# A nanobody against a MoaD/ThiS family protein

The nanobody covered a surface formed by a helix and neighbouring loops of a MoaD/ThiS family protein from the TACK group. Charged side chains lay among isoleucines there, beside exposed loop backbone.

Target sequence: MITIKIRALFHLKDMLGARELTLKLKEGATIKDLIQILIERYGDKVESVLIGPNGKLNPIITILVNGLQIDFFNGINTTLADGDTVSFIPPVGGG

Starting nanobody: QVQLVESGGGLVQAGGSLKVSCAASGRTFNLEDMAWFRQAPGKEREFVSGIFRSGFAYYADSVKGRFTISRDNTKNTVSLQMDSLKPEDTAVYYCAASTEWTFRIRRKGSYDYWGQGTQVTVSS

Computed backbone of the complex, before any changes:
Amino acid sequence: MITIKIRALFHLKDMLGARELTLKLKEGATIKDLIQILIERYGDKVESVLIGPNGKLNPIITILVNGLQIDFFNGINTTLADGDTVSFIPPVGGG
Amino acid sequence: QVQLVESGGGLVQAGGSLKVSCAASGRTFNLEDMAWFRQAPGKEREFVSGIFRSGFAYYADSVKGRFTISRDNTKNTVSLQMDSLKPEDTAVYYCAASTEWTFRIRRKGSYDYWGQGTQVTVSS
């Protein structure tokens, strides 16, 4: 099992009911797995925010692993490690 | 193009076990999501279980704890071990696959490729 810290920044905290939470995942879990687990646990609150009409990740949401965008790694297939922090960030400041 | 072929269906007594398997062939290098659906006579095709390329598995509530999905990405196969079978599990079981990932894994519309199905019959 690995332990991951989830941060939902700015107004996104509403989808989790908290600014921060901790989840335990199987070793080898990816960002895709994490997002699916959040959808299964929180339902429409998470799905309406993170998922676009095509069933893919909403492109206006930024996802960071330990401060770096997932595009720097393997996108939604980025593998997580114990102690990683995953942050969800909306478009902010009117630009 | 991907072709899916199911196998392993049959007749089993209630309380028994059965394993169904699905082999994918063709352009399989980009297979992402794979799933089992089932359809009983007179009913809509319903989600049974799904599995990501990572090995993360998801189950319909009605089969959770009794069914185990597994996947071999090297052989491009997906299997469903069905234990504690009930007459209500009687259905044609369909293998499904997609080359594009989605977070709507429980929807039949999320899958582009389908097998022809294998019959599972559970006698009381």

Residues are numbered sequentially along each chain, without an antibody numbering scheme. All structures and binding outcomes were computed, not measured. Each step mutated the best design so far and was compared with it.

## The CDR2 and CDR3 loops

Step 1, E100G, removed a CDR3 glutamate that only grazed the target's Lys56. Computed binding stayed about level, and the mutation was not kept. Glycine remained in marginal contact with Lys56, suggesting that the side chain contributed little in this design.

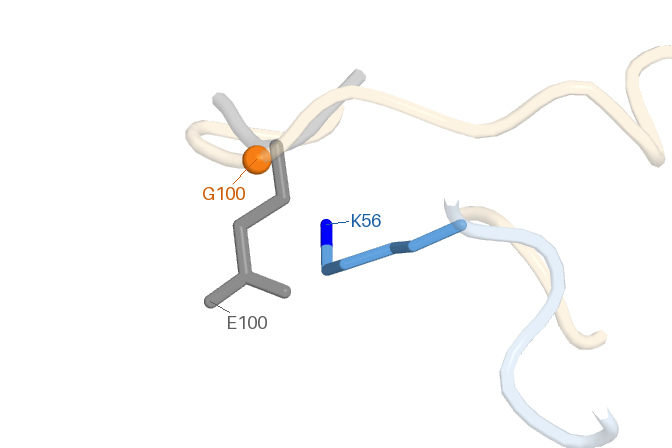
E100G beside the target's Lys56, with the old side chain in gray, the new one in orange and target residues in blue. Dashes in these pictures mark polar contacts in a single prediction; the text counts only contacts that most of the models share.

Step 2, F56W, enlarged a CDR2 ring that lay against the target's Lys26, Ala29, Asp33 and Ile37. The modelled interface was essentially as good as before, and Phe56 stayed. Tryptophan reached the same residues except Ala29, so its extra area apparently found nothing more to cover.

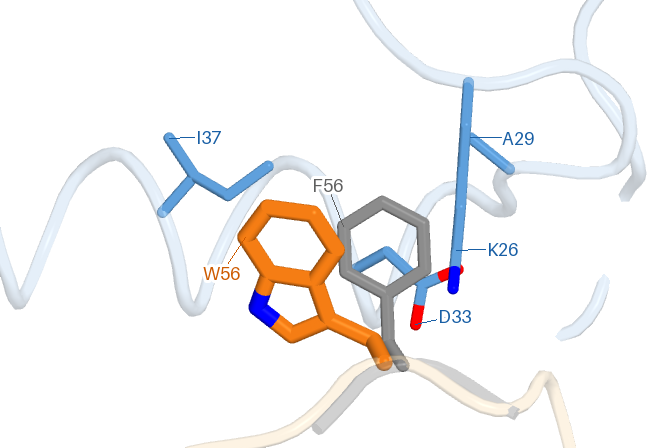
F56W with target residues Lys26, Ala29, Asp33 and Ile37.

Step 3 was F52L+R53T+R104Y. In CDR2, Phe52 had rested on the target's Lys32, Asp33 and Gln36, while Arg53 had no lasting contact. In CDR3, Arg104 had formed a salt bridge with the target's Glu47, hydrogen-bonded to the Pro53 backbone and packed against Pro53 and Gly55. The variant was expected to be a stronger binder and became the best design so far.

Leu52 only brushed the target's Asp33, and Thr53 made no steady contact. Tyr104 lay across the target's Glu47, Ile51 and Gly55 and hydrogen-bonded to the Gly52 backbone, while the binder's Phe103 gained a backbone hydrogen bond to Gln36. Tyrosine may suit this loop by combining a flat face with a polar tip, but this step could not apportion the credit.

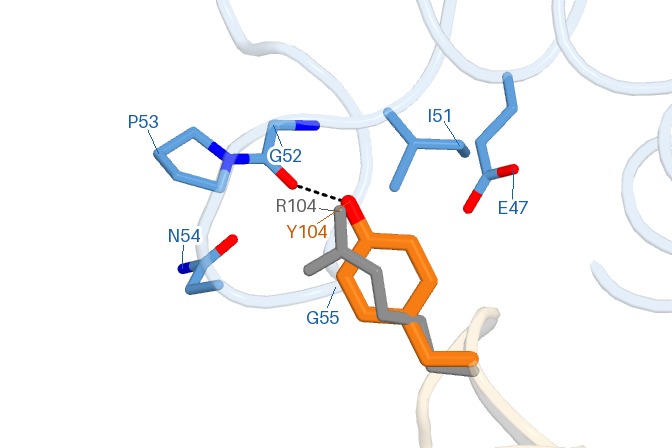
R104Y with target residues Glu47 and Ile51 through Gly55.

In step 4, R107V replaced a CDR3 arginine that formed a salt bridge with the target's Glu47. Computed binding went down sharply, and Arg107 was retained. Valine had no steady contact, although the binder's Gly55 gained a backbone hydrogen bond to the target's Lys26. With Arg104 already gone, Glu47 had probably lost its remaining positive partner.

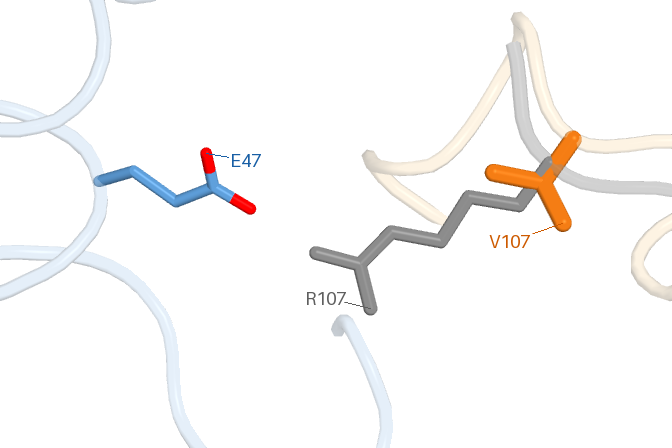
R107V and the target's Glu47.

## The helix face and adjoining hydrophobic patch

Step 5 was D33N+S54F+F103Y. The binder's Asp33, in CDR1, had paired with the target's Lys32, and Ser54 had hydrogen-bonded to the target's Asp33. Phe103 had sat among the target's Lys32, Ile35, Gln36, Ile39, Ile51, Lys56, Leu57 and Ile76, its backbone bonding to Gln36 and Gly55. The modelled interface deteriorated severely, and the set was dropped. No reliable binding arrangement emerged. A neutralised charge, a bulky residue at 54 or a hydroxyl in hydrophobic surroundings could each have been responsible.

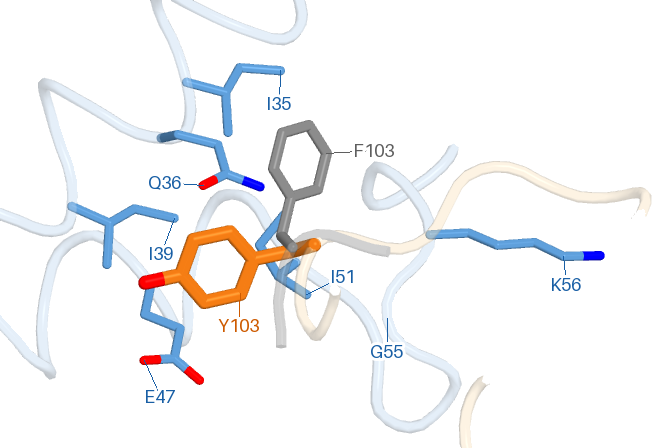
F103Y with target residues Ile35, Gln36, Ile39, Glu47, Ile51, Gly55 and Lys56.

Step 6, S54R+F56I+F103R, changed the same serine and phenylalanine, along with Phe56, which lay over the target's Lys26, Ala29, Asp33 and Ile37. This variant was expected to be a much weaker binder and was discarded. It could not be placed on the target with confidence. Burying arginine among isoleucines would be costly, although that mutation was not tested alone.

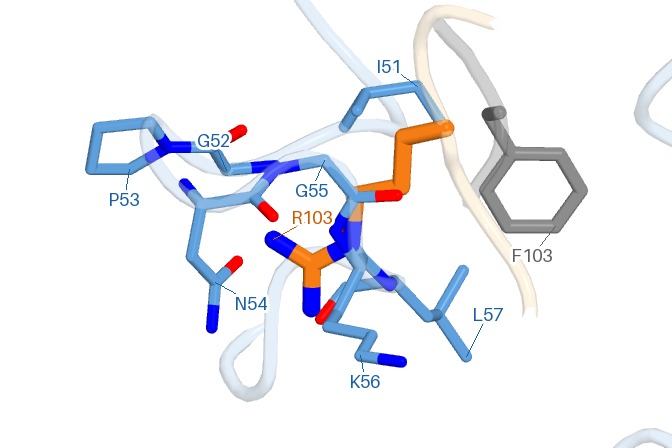
F103R, overlaid on the earlier design's pose, with target residues Ile51 through Leu57.

Step 7, L52F, restored the original ring in place of a leucine that just reached the target's Asp33. Computed binding went down, so Leu52 stayed. Phenylalanine again covered the target's Lys32, Asp33 and Gln36, and the binder's Tyr104 picked up Asn54, but Phe103 lost its backbone hydrogen bond to Gln36. Leucine was thus preferred despite touching less, perhaps because it left CDR3 more room to settle.

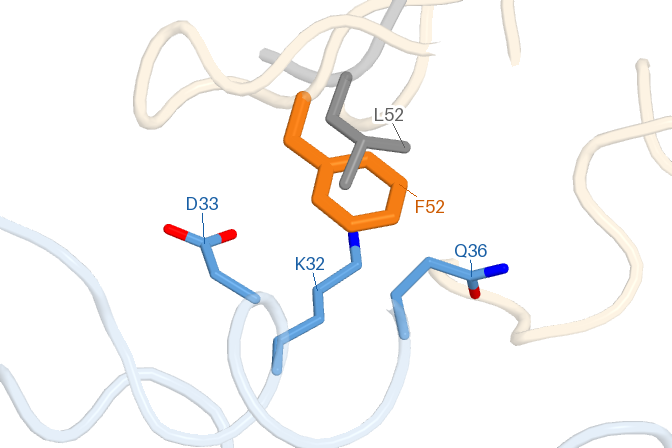
L52F with target residues Lys32, Asp33 and Gln36.

## The helix from Asp33 to Glu40

In step 8, Y58K replaced a CDR2 tyrosine resting on the target's Gln36 and Glu40. A steep deterioration of the modelled interface followed, and lysine was not adopted. The complex had no dependable pose. Although Glu40 offered an opposite charge, a flexible, charged side chain may have been a poor substitute for nonpolar packing.

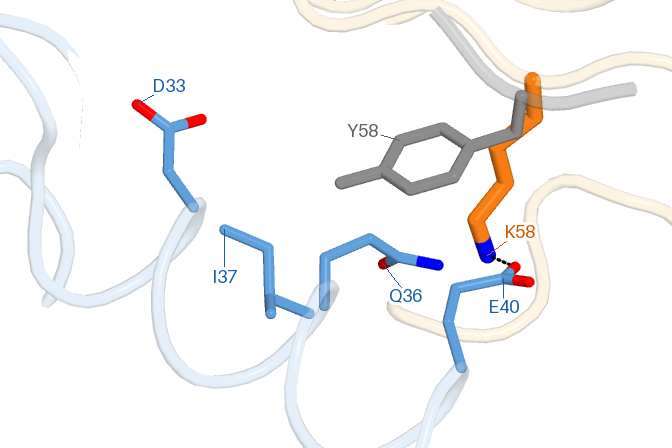
Y58K with target residues Asp33, Gln36, Ile37 and Glu40.

Step 9 combined D33S+Y104D+R106K. The binder's Asp33 and Arg106 had formed salt bridges with the target's Lys32 and Glu40, respectively, and Tyr104 had covered Glu47, Ile51 and Gly55 while bonding to the Gly52 backbone. Computed binding went far down, and the mutations were rejected. The binder's position was too uncertain to assign contacts. Plausible causes included weakened salt bridges and a new acid near Glu47.

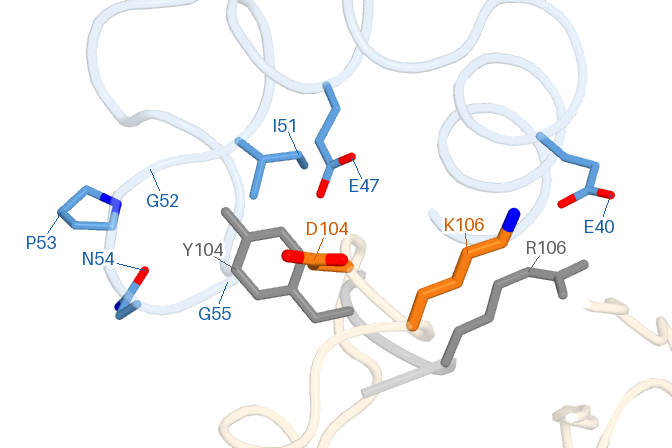
Y104D+R106K with target residues Glu40, Glu47 and Ile51 through Gly55.

Step 10 tested S54R alone, replacing the serine that hydrogen-bonded to the target's Asp33. The result was expected to be a far weaker binder, and Ser54 was kept. Arginine formed no salt bridge with Asp33, instead lying against it and Thr30 and bonding to the target's Gly28 backbone. The site seemed to need a short hydrogen-bonding side chain, and this mutation alone might have explained step 6.

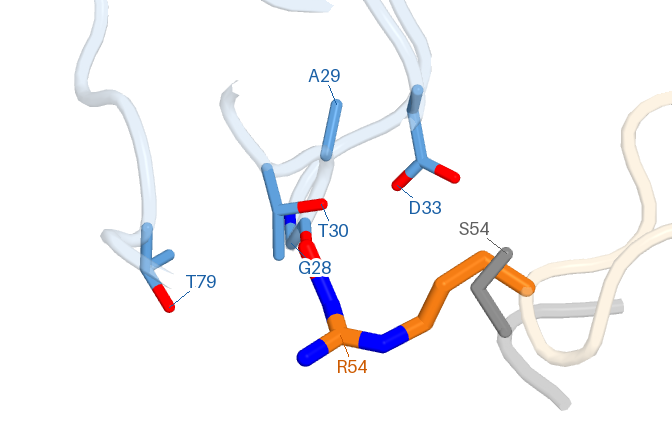
S54R with target residues Gly28, Ala29, Thr30, Asp33 and Thr79.

Step 11, Y58L, returned to the tyrosine on the target's Gln36 and Glu40. The modelled interface improved, and Leu58 was carried forward. Leucine preserved both contacts, while the binder's Phe56 shifted onto Gln36 and away from the target's Lys26, Ala29 and Asp33. Taken with step 8, this suggested that position 58 needed uncharged packing but no ring, and that a compact side chain let CDR2 sit better.

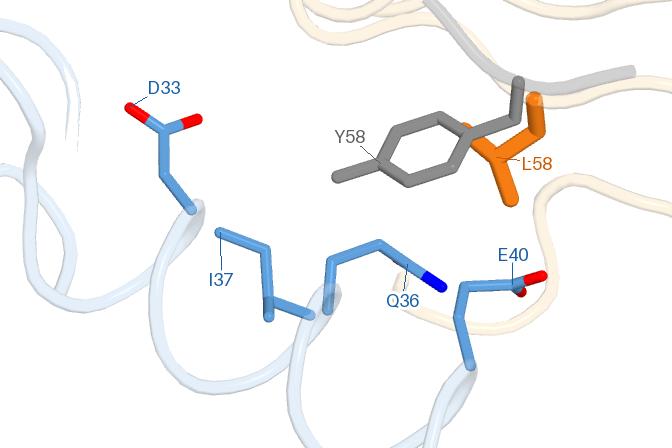
Y58L with target residues Asp33, Gln36, Ile37 and Glu40.

## CDR3 and the target's loops

Step 12 was E32L+T102S+Y104G. The binder's Glu32, initially paired with the target's Lys32, by now hardly reached it. Thr102 had hydrogen-bonded to the target's Gly55 backbone, and Tyr104 had covered Glu47, Ile51, Asn54 and Gly55 while bonding to Gly52. Computed binding dropped heavily, and nothing was kept.

Leu32 made no stable contact, Ser102 skimmed the target's Lys32 and Gly55, and Gly104 only skimmed Gly55. The binder's Glu100 also lost a salt bridge it had acquired with Lys56, and Phe103 left Gln36. Removing the tyrosine was a likely cause, though not an isolated one.

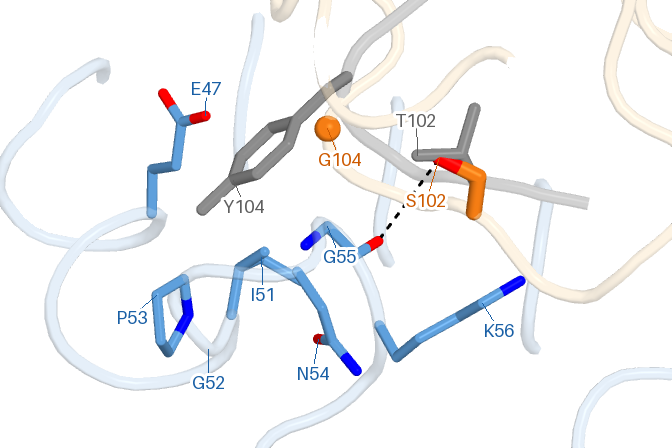
T102S+Y104G with target residues Glu47 and Ile51 through Lys56.

In step 13, W101D replaced a tryptophan that lay against the target's Lys32, Lys56 and Ile76, with a backbone hydrogen bond to Lys56. Computed binding went up, making this the best design so far. Aspartate kept that bond and the packing on Lys32 and Ile76, adding a salt bridge with Lys32 and a hydrogen bond to Asn77. An acid probably suited this lysine-flanked site well enough to offset the loss of the binder's Thr102 bond to Gly55 and of Phe103 packing on Gln36.

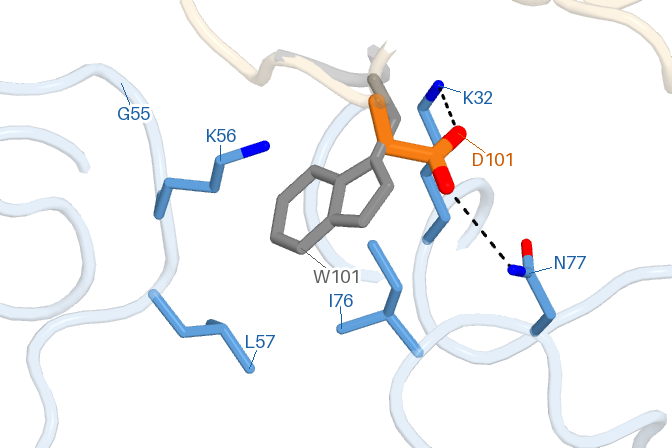
W101D with target residues Lys32, Gly55, Lys56, Leu57, Ile76 and Asn77.

Step 14, T102I, changed a threonine now in only light contact with the target's Lys32, Gln36 and Gly55. The modelled interface deteriorated greatly, and Thr102 stayed. Isoleucine touched the same residues just as lightly, but the binder's Asp101 lost its backbone bond to Lys56 and Tyr104 left Asn54. The larger, nonpolar side chain may have distorted CDR3.

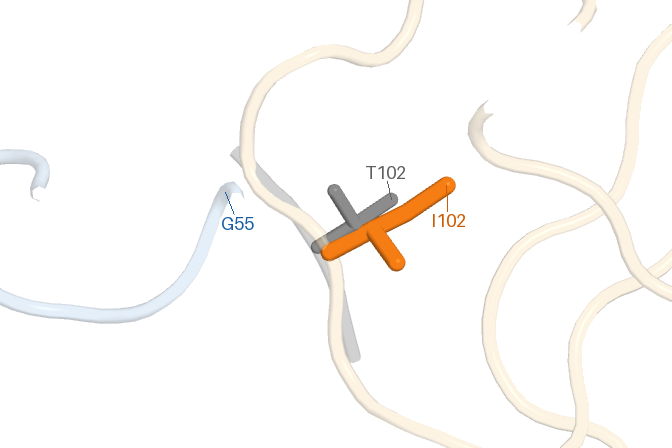
T102I beside the target's Gly55.

Step 15, S110Y, altered a CDR3 serine with no persistent target contact. The variant was expected to be a weaker binder and was set aside. Tyrosine also stayed clear of the target. The binder's Thr102 gained packing on Gly55 and Tyr104 bonded to the Pro53 and Gly55 backbones, but Asp101, Phe103 and Tyr104 lost packing on Ile76, Leu57 and Glu47, respectively. The effect was presumably indirect, through loop shape.

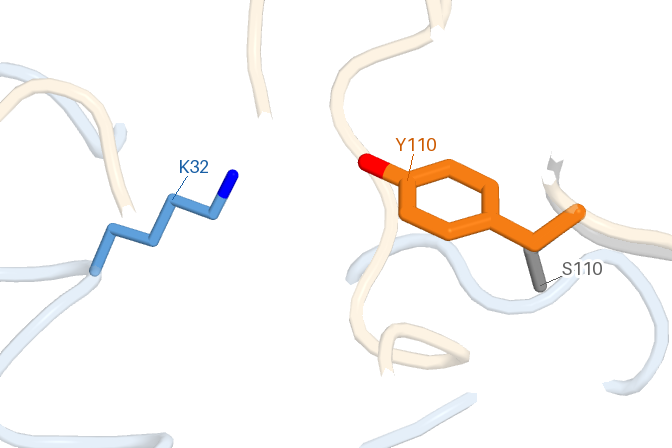
S110Y and the target's Lys32.

In step 16, Y104E replaced the tyrosine spanning the target's Glu47, Ile51, Pro53, Asn54 and Gly55 and bonded to Gly52. Computed binding went down, and Tyr104 remained. Glutamate packed only on Gly55 and brought its charge close to Glu47, whose salt bridge with the binder's Arg107 disappeared. Repulsion and lost packing probably both contributed, consistent with steps 9 and 12.

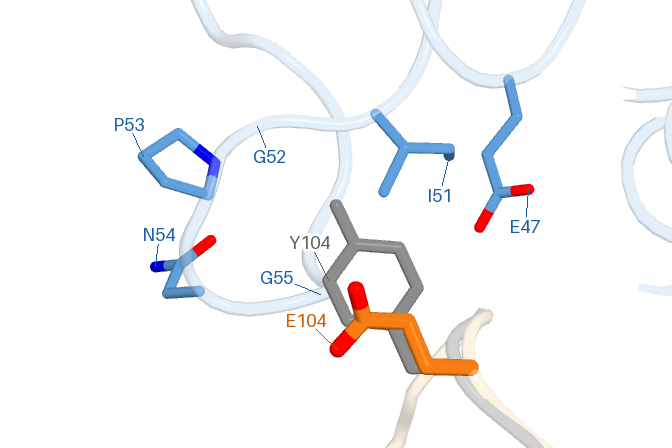
Y104E with target residues Glu47 and Ile51 through Gly55.

## The complex as a whole

The best design overall came from step 13 and carried F52L+R53T+Y58L+W101D+R104Y. It was expected to be a much stronger binder than the starting nanobody, and its interface was modelled with confidence.

Final nanobody: QVQLVESGGGLVQAGGSLKVSCAASGRTFNLEDMAWFRQAPGKEREFVSGILTSGFALYADSVKGRFTISRDNTKNTVSLQMDSLKPEDTAVYYCAASTEDTFYIRRKGSYDYWGQGTQVTVSS

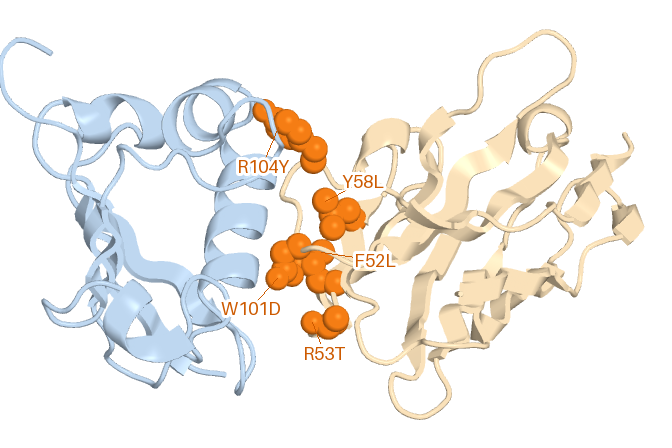
The final complex, with the target in pale blue, the binder in pale orange and side chains differing from the start as orange spheres.

The predictions favored a hydrophobic centre ringed by complementary charges. The binder's Phe103 occupied the target patch of Ile35, Ile39, Ile51, Leu57 and Ile76, although it was never varied alone, and Tyr104 covered the adjacent loop. Arg106 and Arg107 met the target's Glu40 and Glu47. The binder's Asp33 and Asp101 met the target's Lys32, and Glu100 paired with Lys56, though glycine had been tolerated at 100 early on.

Along the helix, the models favored leucine at binder positions 52 and 58 and a small serine at 54, with either aromatic ring tested serving at 56. They disfavored an acid at 104, removal of the arginine at 107, long basic side chains at 54 or 58, and larger residues at 102 or 110, where even positions with little or no target contact appeared to shape CDR3.